# Redesigning a minibinder against a fungal glutathione S-transferase

The target is a glutathione S-transferase from Diatrypaceae, a family of fungi; the chain used here may be only one domain of it. Enzymes of this class typically attach glutathione to other molecules.

Target sequence: MKDVLAAAKINGLELEIPPFEYGEMTGTPGRYTARTPEYRAKFPRGQAPGFEKLPASDGSGGFTLAESGAIAHYISASGPKAAQLLGATLEEQGKVQEWIFWLELGPGRILPDLIAWRWGTSSDYDARKEEFAAKLLDEHLGYLEDTLRDGRKWLVAAGGSNGSGPSLADLTVGSSLLFACRFYIDRKMRESLPQITAYLARLREVEGLEELFTVDMVEERKQPPPTQS

The binder is an 83-residue minibinder built from three helices and three strands.

Starting design: MSDRDRLILSLNQILMLMLFEGLFKLAQDALGLSDEDLAKVKAVVRAIDSGAPGEHVARVRIRPKGSDDPADELTIVARNPRR

Predicted complex (target, then binder):
Amino acid sequence: MKDVLAAAKINGLELEIPPFEYGEMTGTPGRYTARTPEYRAKFPRGQAPGFEKLPASDGSGGFTLAESGAIAHYISASGPKAAQLLGATLEEQGKVQEWIFWLELGPGRILPDLIAWRWGTSSDYDARKEEFAAKLLDEHLGYLEDTLRDGRKWLVAAGGSNGSGPSLADLTVGSSLLFACRFYIDRKMRESLPQITAYLARLREVEGLEELFTVDMVEERKQPPPTQS
Amino acid sequence: MSDRDRLILSLNQILMLMLFEGLFKLAQDALGLSDEDLAKVKAVVRAIDSGAPGEHVARVRIRPKGSDDPADELTIVARNPRR
Repeated sequence: MKDVLAAAKINGLELEIPPFEYGEMTGTPGRYTARTPEYRAKFPRGQAPGFEKLPASDGSGGFTLAESGAIAHYISASGPKAAQLLGATLEEQGKVQEWIFWLELGPGRILPDLIAWRWGTSSDYDARKEEFAAKLLDEHLGYLEDTLRDGRKWLVAAGGSNGSGPSLADLTVGSSLLFACRFYIDRKMRESLPQITAYLARLREVEGLEELFTVDMVEERKQPPPTQS
Repeated sequence: MSDRDRLILSLNQILMLMLFEGLFKLAQDALGLSDEDLAKVKAVVRAIDSGAPGEHVARVRIRPKGSDDPADELTIVARNPRR
């Protein structure tokens, strides 16, 4: 979701987050909204997030979109920074999509196993999931660390421009990694990943993104419970 | 009266933005939290982050954006294991 918000900021687009309905049944905008016939007429799967461009007064021009990744792409394409966010050439566009799918199918699938029990809300620790996810994350971050070692400022630099700013690939990858820094990627691990660490600092320093990409990074990750013999 | 683009989030998504992503102001506005109640939420987050053992609770009132009407109460409960 930070990638959607960041793309909107880069494009200068204002996104309204609608108020929730006050009442005994729901008391929450998303939960109430997702259950209503009105919401399901627009979003048949009854899931959030949902994006909506309201129709004009004559009923023309309305548009709805589900799936956070699709919403992020649409927001990126809908403003003056579309070439920066999605790529200016076919090749750059391909690279943007390559990084986004890499993140979502790689780190994004395993990070919940490392993070969920560390936030202390409702998840159980699972030693087998922890070990497997930690090993795979090390491999994925090693790939990203090696990639960044070539001196690129942003992930998609094809076409020779270092000064165009981050693409949606950077917003999506950065959002997930900063979330991981909140709970898992502690100081010792960050010290072992100097390229990724510098890359996340560059992302936080982009004008307009400071608030979105500043997180309280964990000093020492919560340790697993003592092992049972 | 609005021609604005809308991003529709669930309560759980707004809570994740607040509790886990550090977007306290955005979530405060979306939930109608007072400054006092936001401070309670921040205290729970700090307690969890520091590893403070036991159960940490914030009881807060949420309101529709721009409404003075009575609000729902939300209880946030987070727990670290005993050490």

The structures are models, and each verdict of better or worse rests on predicted interface scores, not on measured affinities. Whether any of these designs really binds is unknown.

In the starting model, the binder's first strand runs alongside the target, sharing backbone hydrogen bonds with target residues Glu16, Gly50 and Glu52. Binder Ile8 lies against target Tyr39 and Phe43. On the first helix, binder Phe20 meets an aromatic patch of target Trp119, Phe179 and Phe183, while binder Glu21 forms a salt bridge with target Lys2. Binder Leu26, on the second helix, rests on target Ile17. Each trial below is compared with the baseline, meaning the best design so far.

## 1. Trial 1: asparagine in place of Leu26

The mutation puts asparagine in place of Leu26, on the binder's second helix. The leucine rests on target Ile17, a contact between two greasy side chains.

Computed binding goes down, and the baseline stays as it is. The model finds no placement of the mutant that it trusts, so no new contacts can be described. A likely reason is that asparagine's polar side chain is a poor partner for isoleucine.

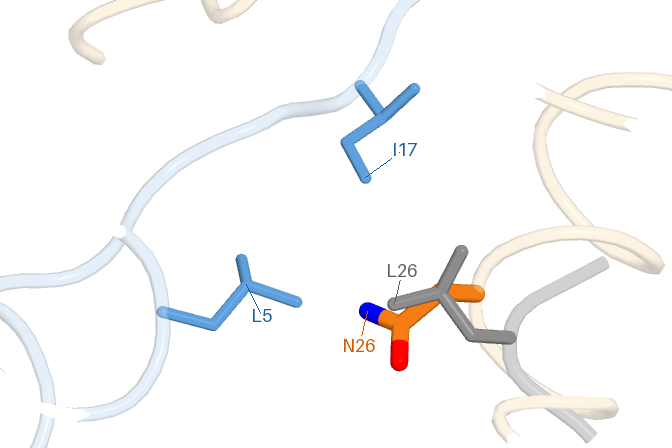
Asparagine in place of binder Leu26, with the old side chain in gray, the new one in orange and target residues Leu5 and Ile17 in blue. Here and below, any dashes link polar atoms that lie close in one sampled model; only those that persist from model to model count as bonds in the text.

## 2. Trial 2: histidine in place of Arg6, asparagine in place of Leu23

Two mutations arrive together. Arg6, on the first strand, lies against target Glu16, Pro18 and Leu54 and shares a backbone hydrogen bond with target Glu52. Leu23, in the loop after the first helix, touches target Lys2 and Leu212.

The double mutant comes out behind in the prediction and is not carried forward. His6 keeps all of the contacts listed for the arginine, whereas Asn23 loses Lys2 and only grazes target Glu211 and Leu212. Small shifts appear elsewhere: binder Pro64, for instance, trades target Tyr22 for Pro19. The weaker contact at position 23 may contribute, but this trial cannot divide the loss between the two mutations.

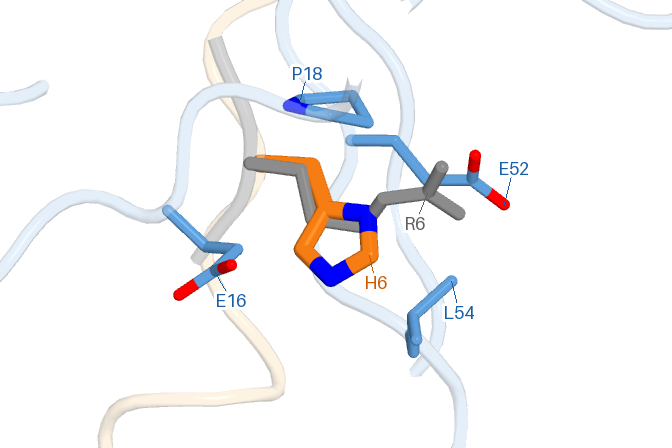
Histidine in place of binder Arg6, shown with target residues Glu16, Pro18, Glu52 and Leu54.

## 3. Trial 3: phenylalanine in place of Ile8, leucine in place of Phe20

Ile8 sits on the first strand, against target Tyr39 and Phe43, with a backbone hydrogen bond to target Gly50. Phe20 sits on the first helix, against target Trp119, Phe179 and Phe183.

Computed binding goes up, and both mutations enter the baseline. Phe8 keeps the backbone bond and the two aromatic neighbors, and also reaches target Pro18, Gly50 and Glu52. Leu20 still covers its three aromatic residues, and its backbone now hydrogen-bonds to target Arg182. The larger aromatic ring at position 8 probably suits this nonpolar surface, though the pair of mutations has not yet been separated.

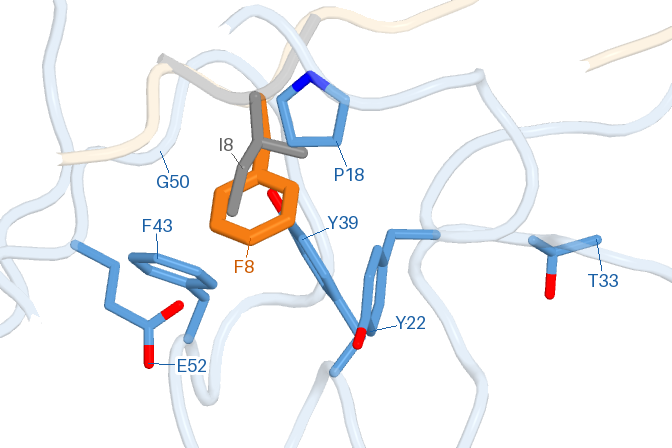
Phenylalanine in place of binder Ile8, shown with target residues Pro18, Tyr22, Thr33, Tyr39, Phe43, Gly50 and Glu52.

## 4. Trial 4: histidine in place of Arg6

Here the Arg6 mutation stands alone, on the new baseline. In this model the arginine forms salt bridges with target Glu16 and Glu52, rests on target Pro18 and Leu54, and lies near the like-charged target Lys42.

The mutant comes out behind in the prediction, so Arg6 stays. His6 retains the packing and the backbone bond to Glu52, but neither salt bridge. Since histidine is mostly uncharged at neutral pH, weaker attraction to the two glutamates is the likely cause.

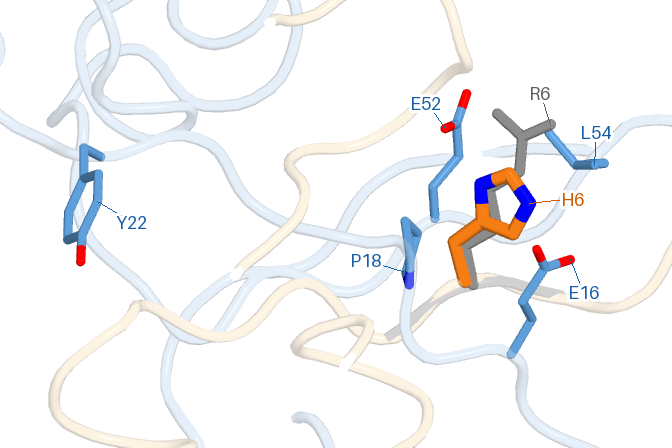
Histidine in place of binder Arg6 on the newer baseline, shown with target residues Glu16, Pro18, Tyr22, Glu52 and Leu54.

## 5. Trial 5: arginine in place of Met1 and of Phe8

Both mutations introduce arginine. Met1, at the start of the chain, only brushes target Glu16. Phe8 lies among target Pro18, Tyr39, Phe43, Gly50 and Glu52.

Computed binding falls a long way, and the baseline is unchanged. The model gives no trustworthy placement, so neither arginine can be assigned contacts. A charged side chain among the nonpolar neighbors of position 8 is a plausible problem, but the two mutations are not tested apart.

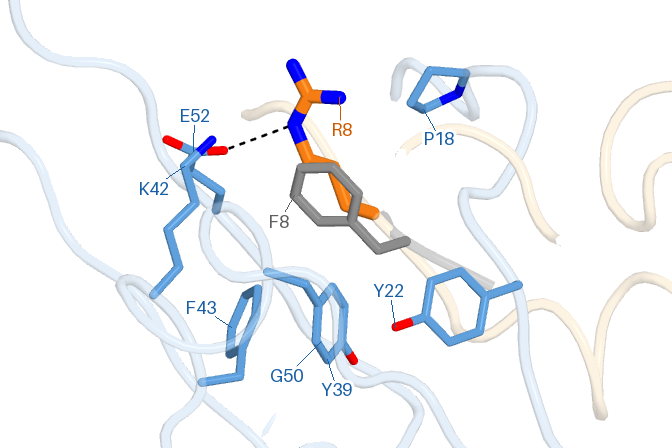
Arginine in place of binder Phe8, shown with target residues Pro18, Tyr22, Tyr39, Lys42, Phe43, Gly50 and Glu52.

## 6. Trial 6: glycine in place of Leu31

Leu31 lies on the binder's second helix and touches target Phe20. The mutation to glycine removes its side chain altogether.

The mutant comes out far behind in the prediction, and Leu31 is kept. No reliable docked arrangement emerges from which to read new contacts. Glycine cannot replace the leucine's nonpolar contact and also tends to loosen helices; either effect could contribute.

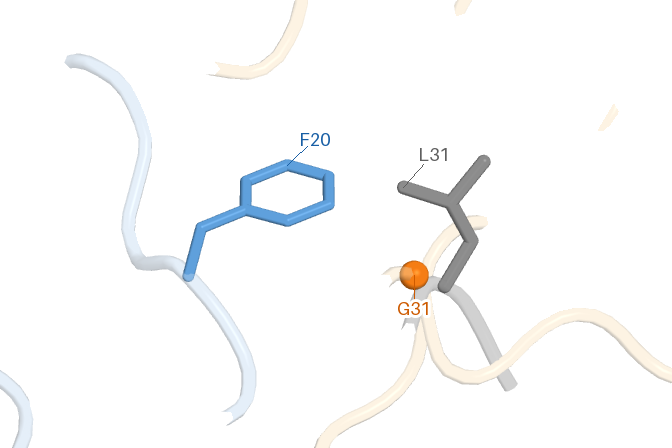
Glycine in place of binder Leu31, shown with target residue Phe20.

## 7. Trial 7: asparagine in place of Leu26

The Leu26 mutation returns on the current baseline, which carries Phe8 and Leu20. Leu26 still rests on target Ile17.

Computed binding drops sharply, a larger fall than the same mutation gives in the starting design. The baseline stands. Again the modelled complex is too uncertain to assign contacts to Asn26. The polar replacement remains a reasonable explanation, but the contacts do not show why the penalty grows.

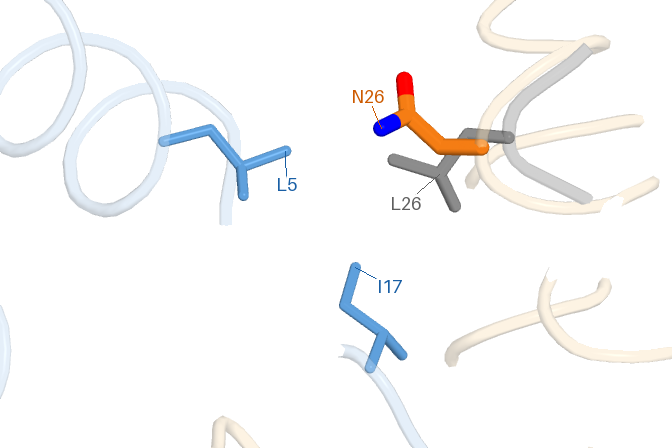
Asparagine in place of binder Leu26 on the newer baseline, shown with target residues Leu5 and Ile17.

## 8. Trial 8: phenylalanine in place of Leu20

This mutation restores the original residue at position 20 while leaving Phe8 in place. Leu20 covers target Trp119, Phe179 and Phe183, and its backbone hydrogen-bonds to target Arg182.

Computed binding hardly moves, and the baseline keeps leucine. Phe20 meets the same three aromatic residues without the backbone bond to Arg182. Both side chains are large and nonpolar, which may be why they are interchangeable here. The result also suggests that Phe8 accounts for most of the gain when the two mutations first appear together.

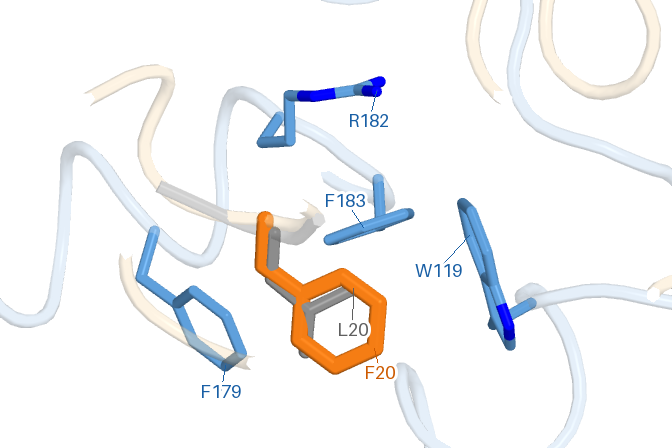
Phenylalanine in place of binder Leu20, shown with target residues Trp119, Phe179, Arg182 and Phe183.

## 9. Trial 9: glutamate in place of Asp69

Asp69 lies in a binder loop and makes only slight contact with target Arg31 and Tyr32. Glutamate carries the same negative charge on a longer side chain.

The mutant is level with the baseline in the prediction, and Asp69 remains. Glu69 has no lasting contact with the target. With so little touching before or after, a neutral result is unsurprising.

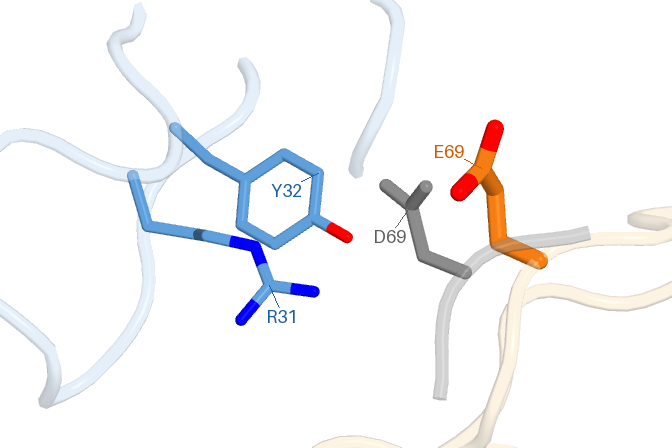
Glutamate in place of binder Asp69, shown with target residues Arg31 and Tyr32.

## 10. Trial 10: serine in place of Phe8, histidine in place of Leu20

Phe8 fills the space near target Pro18, Tyr39, Phe43, Gly50 and Glu52. Leu20 lies on target Trp119, Phe179 and Phe183, with a backbone bond to target Arg182.

Together the mutations send computed binding down, and neither is kept. Ser8 holds only its backbone hydrogen bond to Gly50. His20 still touches the three aromatic residues but no longer bonds to Arg182. Small, polar serine probably leaves the nonpolar surface at position 8 poorly covered, though the share due to His20 is unresolved.

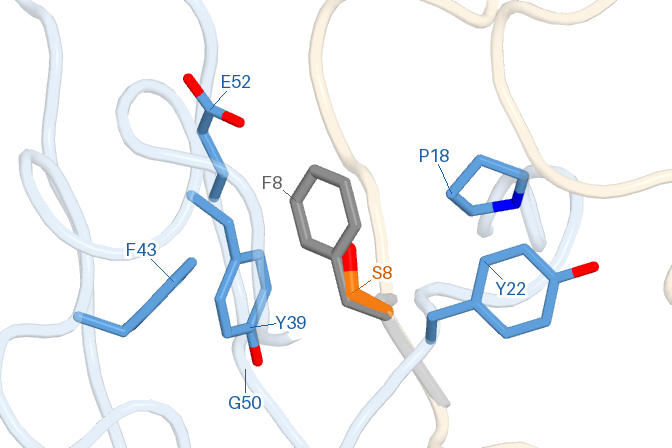
Serine in place of binder Phe8, shown with target residues Pro18, Tyr22, Tyr39, Phe43, Gly50 and Glu52.

## 11. Trial 11: phenylalanine in place of Asp5

Asp5, on the first strand, forms a salt bridge with target Lys53, touches target Phe51 and shares a backbone hydrogen bond with target Glu16. Phenylalanine gives up the charge.

The mutant comes out ahead in the prediction and becomes the baseline. Phe5 preserves the backbone bond and lies against target Leu13, Leu15, Phe51, Lys53 and Ser78. Binder Asp3 now forms a salt bridge with Lys53, while binder Leu7 loses contact with target Val4 and Leu15. The likely benefit is the broader nonpolar contact made by the aromatic ring.

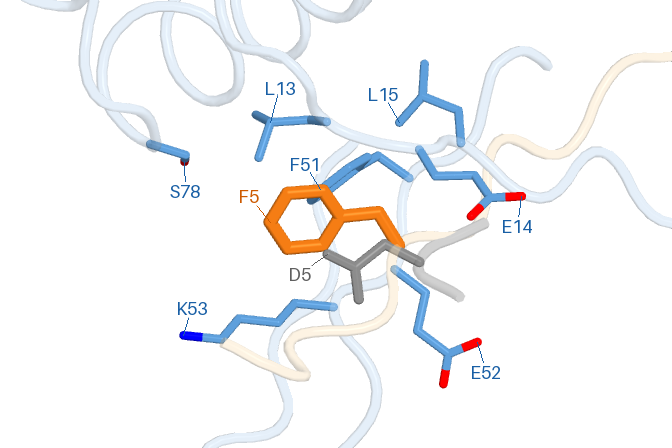
Phenylalanine in place of binder Asp5, shown with target residues Leu13, Glu14, Leu15, Phe51, Glu52, Lys53 and Ser78.

## 12. Trial 12: valine in place of Leu74

Leu74 is on the binder's third strand and has no lasting contact with the target. Valine is also nonpolar, but smaller.

Computed binding goes down, and leucine is retained. Val74 makes no steady contact either. Elsewhere, binder Ile14 moves off target Phe20, and binder Asp72 loses its hydrogen bond to target Tyr22. The direct contacts at position 74 do not explain the result; an indirect effect through the binder is possible.

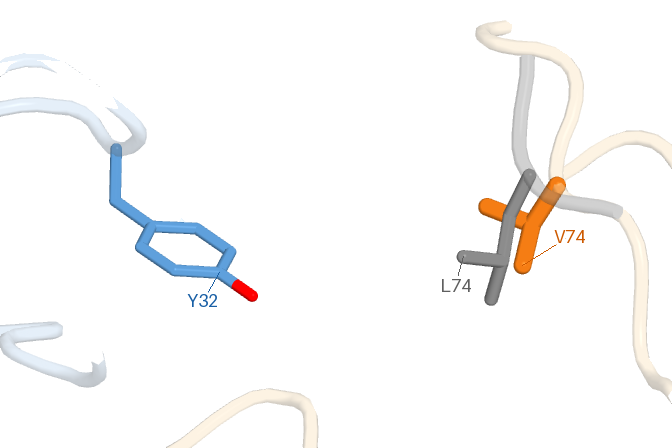
Valine in place of binder Leu74, shown with target residue Tyr32.

## 13. Trial 13: lysine in place of Glu21

Glu21, on the first helix, forms a salt bridge with target Lys2, hydrogen-bonds to it through the binder backbone, and also touches target Phe179. Lysine reverses the charge.

The prediction puts this mutant far behind, and Glu21 stays. Lys21 lies against target Asp216 instead, and both bonds to Lys2 disappear. Several neighboring contacts also rearrange. Replacing attraction to Lys2 with repulsion is the likely reason, and the new acidic neighbor does not make up for it.

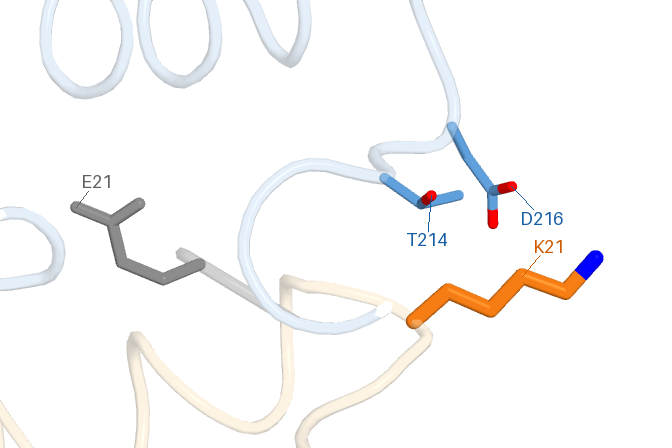
Lysine in place of binder Glu21, with the old binder laid onto the new pose and target residues Thr214 and Asp216 drawn.

## 14. Trial 14: histidine in place of Pro64

Pro64 occupies a binder loop beside target Phe20 and Tyr22. Histidine brings a polar aromatic ring.

Computed binding is essentially unchanged, so proline remains in the baseline. His64 keeps Phe20 and exchanges Tyr22 for target Glu21. Binder Asp69 gains a salt bridge with target Arg31, while binder Leu31 loses its contact with Phe20. The retained contact with Phe20 may be enough to hold the prediction steady.

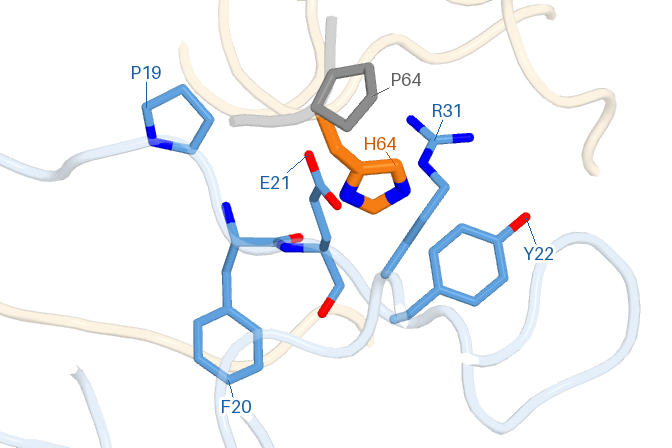
Histidine in place of binder Pro64, shown with target residues Pro19, Phe20, Glu21, Tyr22 and Arg31.

## 15. Trial 15: alanine in place of Leu26

In the current baseline, binder Leu26 touches both target Leu5 and target Ile17. Alanine is nonpolar too, but much smaller.

The result is a large fall in computed binding, and Leu26 is kept. The model cannot place this mutant with confidence, so its contacts remain unknown. Alanine probably offers too little nonpolar surface, which suggests that size matters here as well as polarity.

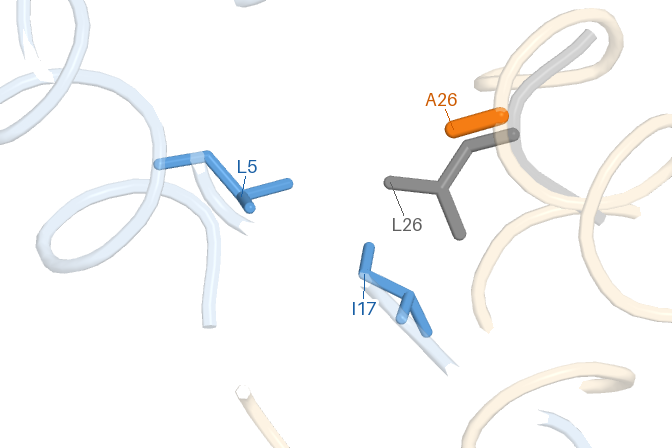
Alanine in place of binder Leu26, shown with target residues Leu5 and Ile17.

## 16. Trial 16: leucine in place of Ala30

Ala30, on the binder's second helix, merely grazes target Phe20. Leucine extends a larger nonpolar side chain from the same position.

Computed binding goes up, and Leu30 joins the baseline. It rests on target Ile17, while binder Leu26 no longer shows its contact with that residue. Binder Leu11 also gains contact with target Met25. The added nonpolar surface at position 30 is the likely advantage.

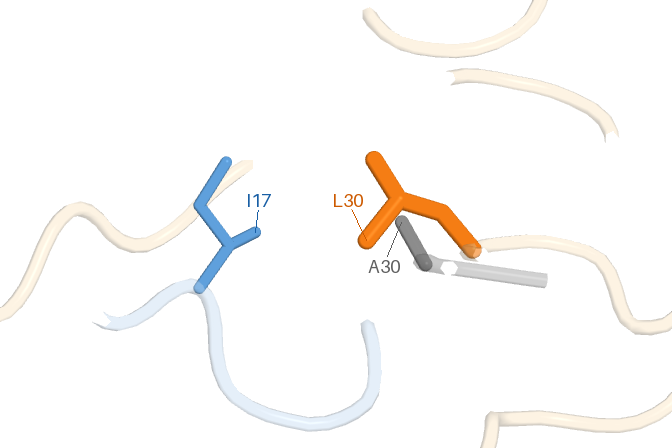
Leucine in place of binder Ala30, shown with target residue Ile17.

## The final design

The last baseline is the best design overall. It carries Phe5, Phe8, Leu20 and Leu30, and its predicted binding is far better than that of the starting design.

Final design: MSDRFRLFLSLNQILMLMLLEGLFKLAQDLLGLSDEDLAKVKAVVRAIDSGAPGEHVARVRIRPKGSDDPADELTIVARNPRR

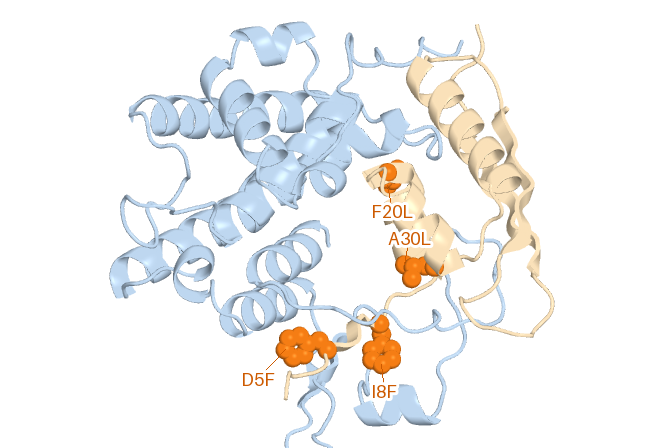
The whole final complex, with the target in pale blue, the binder in pale orange and the side chains that differ from the start as orange spheres.

## What this target wants from a binder

The predictions favor a first strand that pairs with the target through its backbone and presents large aromatic side chains at positions 5 and 8. Phe5 covers target Leu13, Leu15 and Phe51; Phe8 covers target Pro18, Tyr39 and Phe43. Serine and arginine at position 8 are best avoided, although each was tested alongside another mutation. Between the two aromatics, Arg6 should stay positively charged, facing target Glu16 and Glu52.

On the first helix, Glu21 should keep its negative charge opposite target Lys2. Position 20 accepts leucine or phenylalanine against the target's aromatic patch; histidine there remains unresolved, as does asparagine at position 23.

The second helix favors leucine at positions 26, 30 and 31, near target Ile17 and Phe20. Shrinking Leu26 or Leu31, or making Leu26 polar, is predicted to be costly. Leu74 also deserves keeping, despite having no steady target contact. Positions 64 and 69 tolerate the changes tried, so they appear to offer more freedom.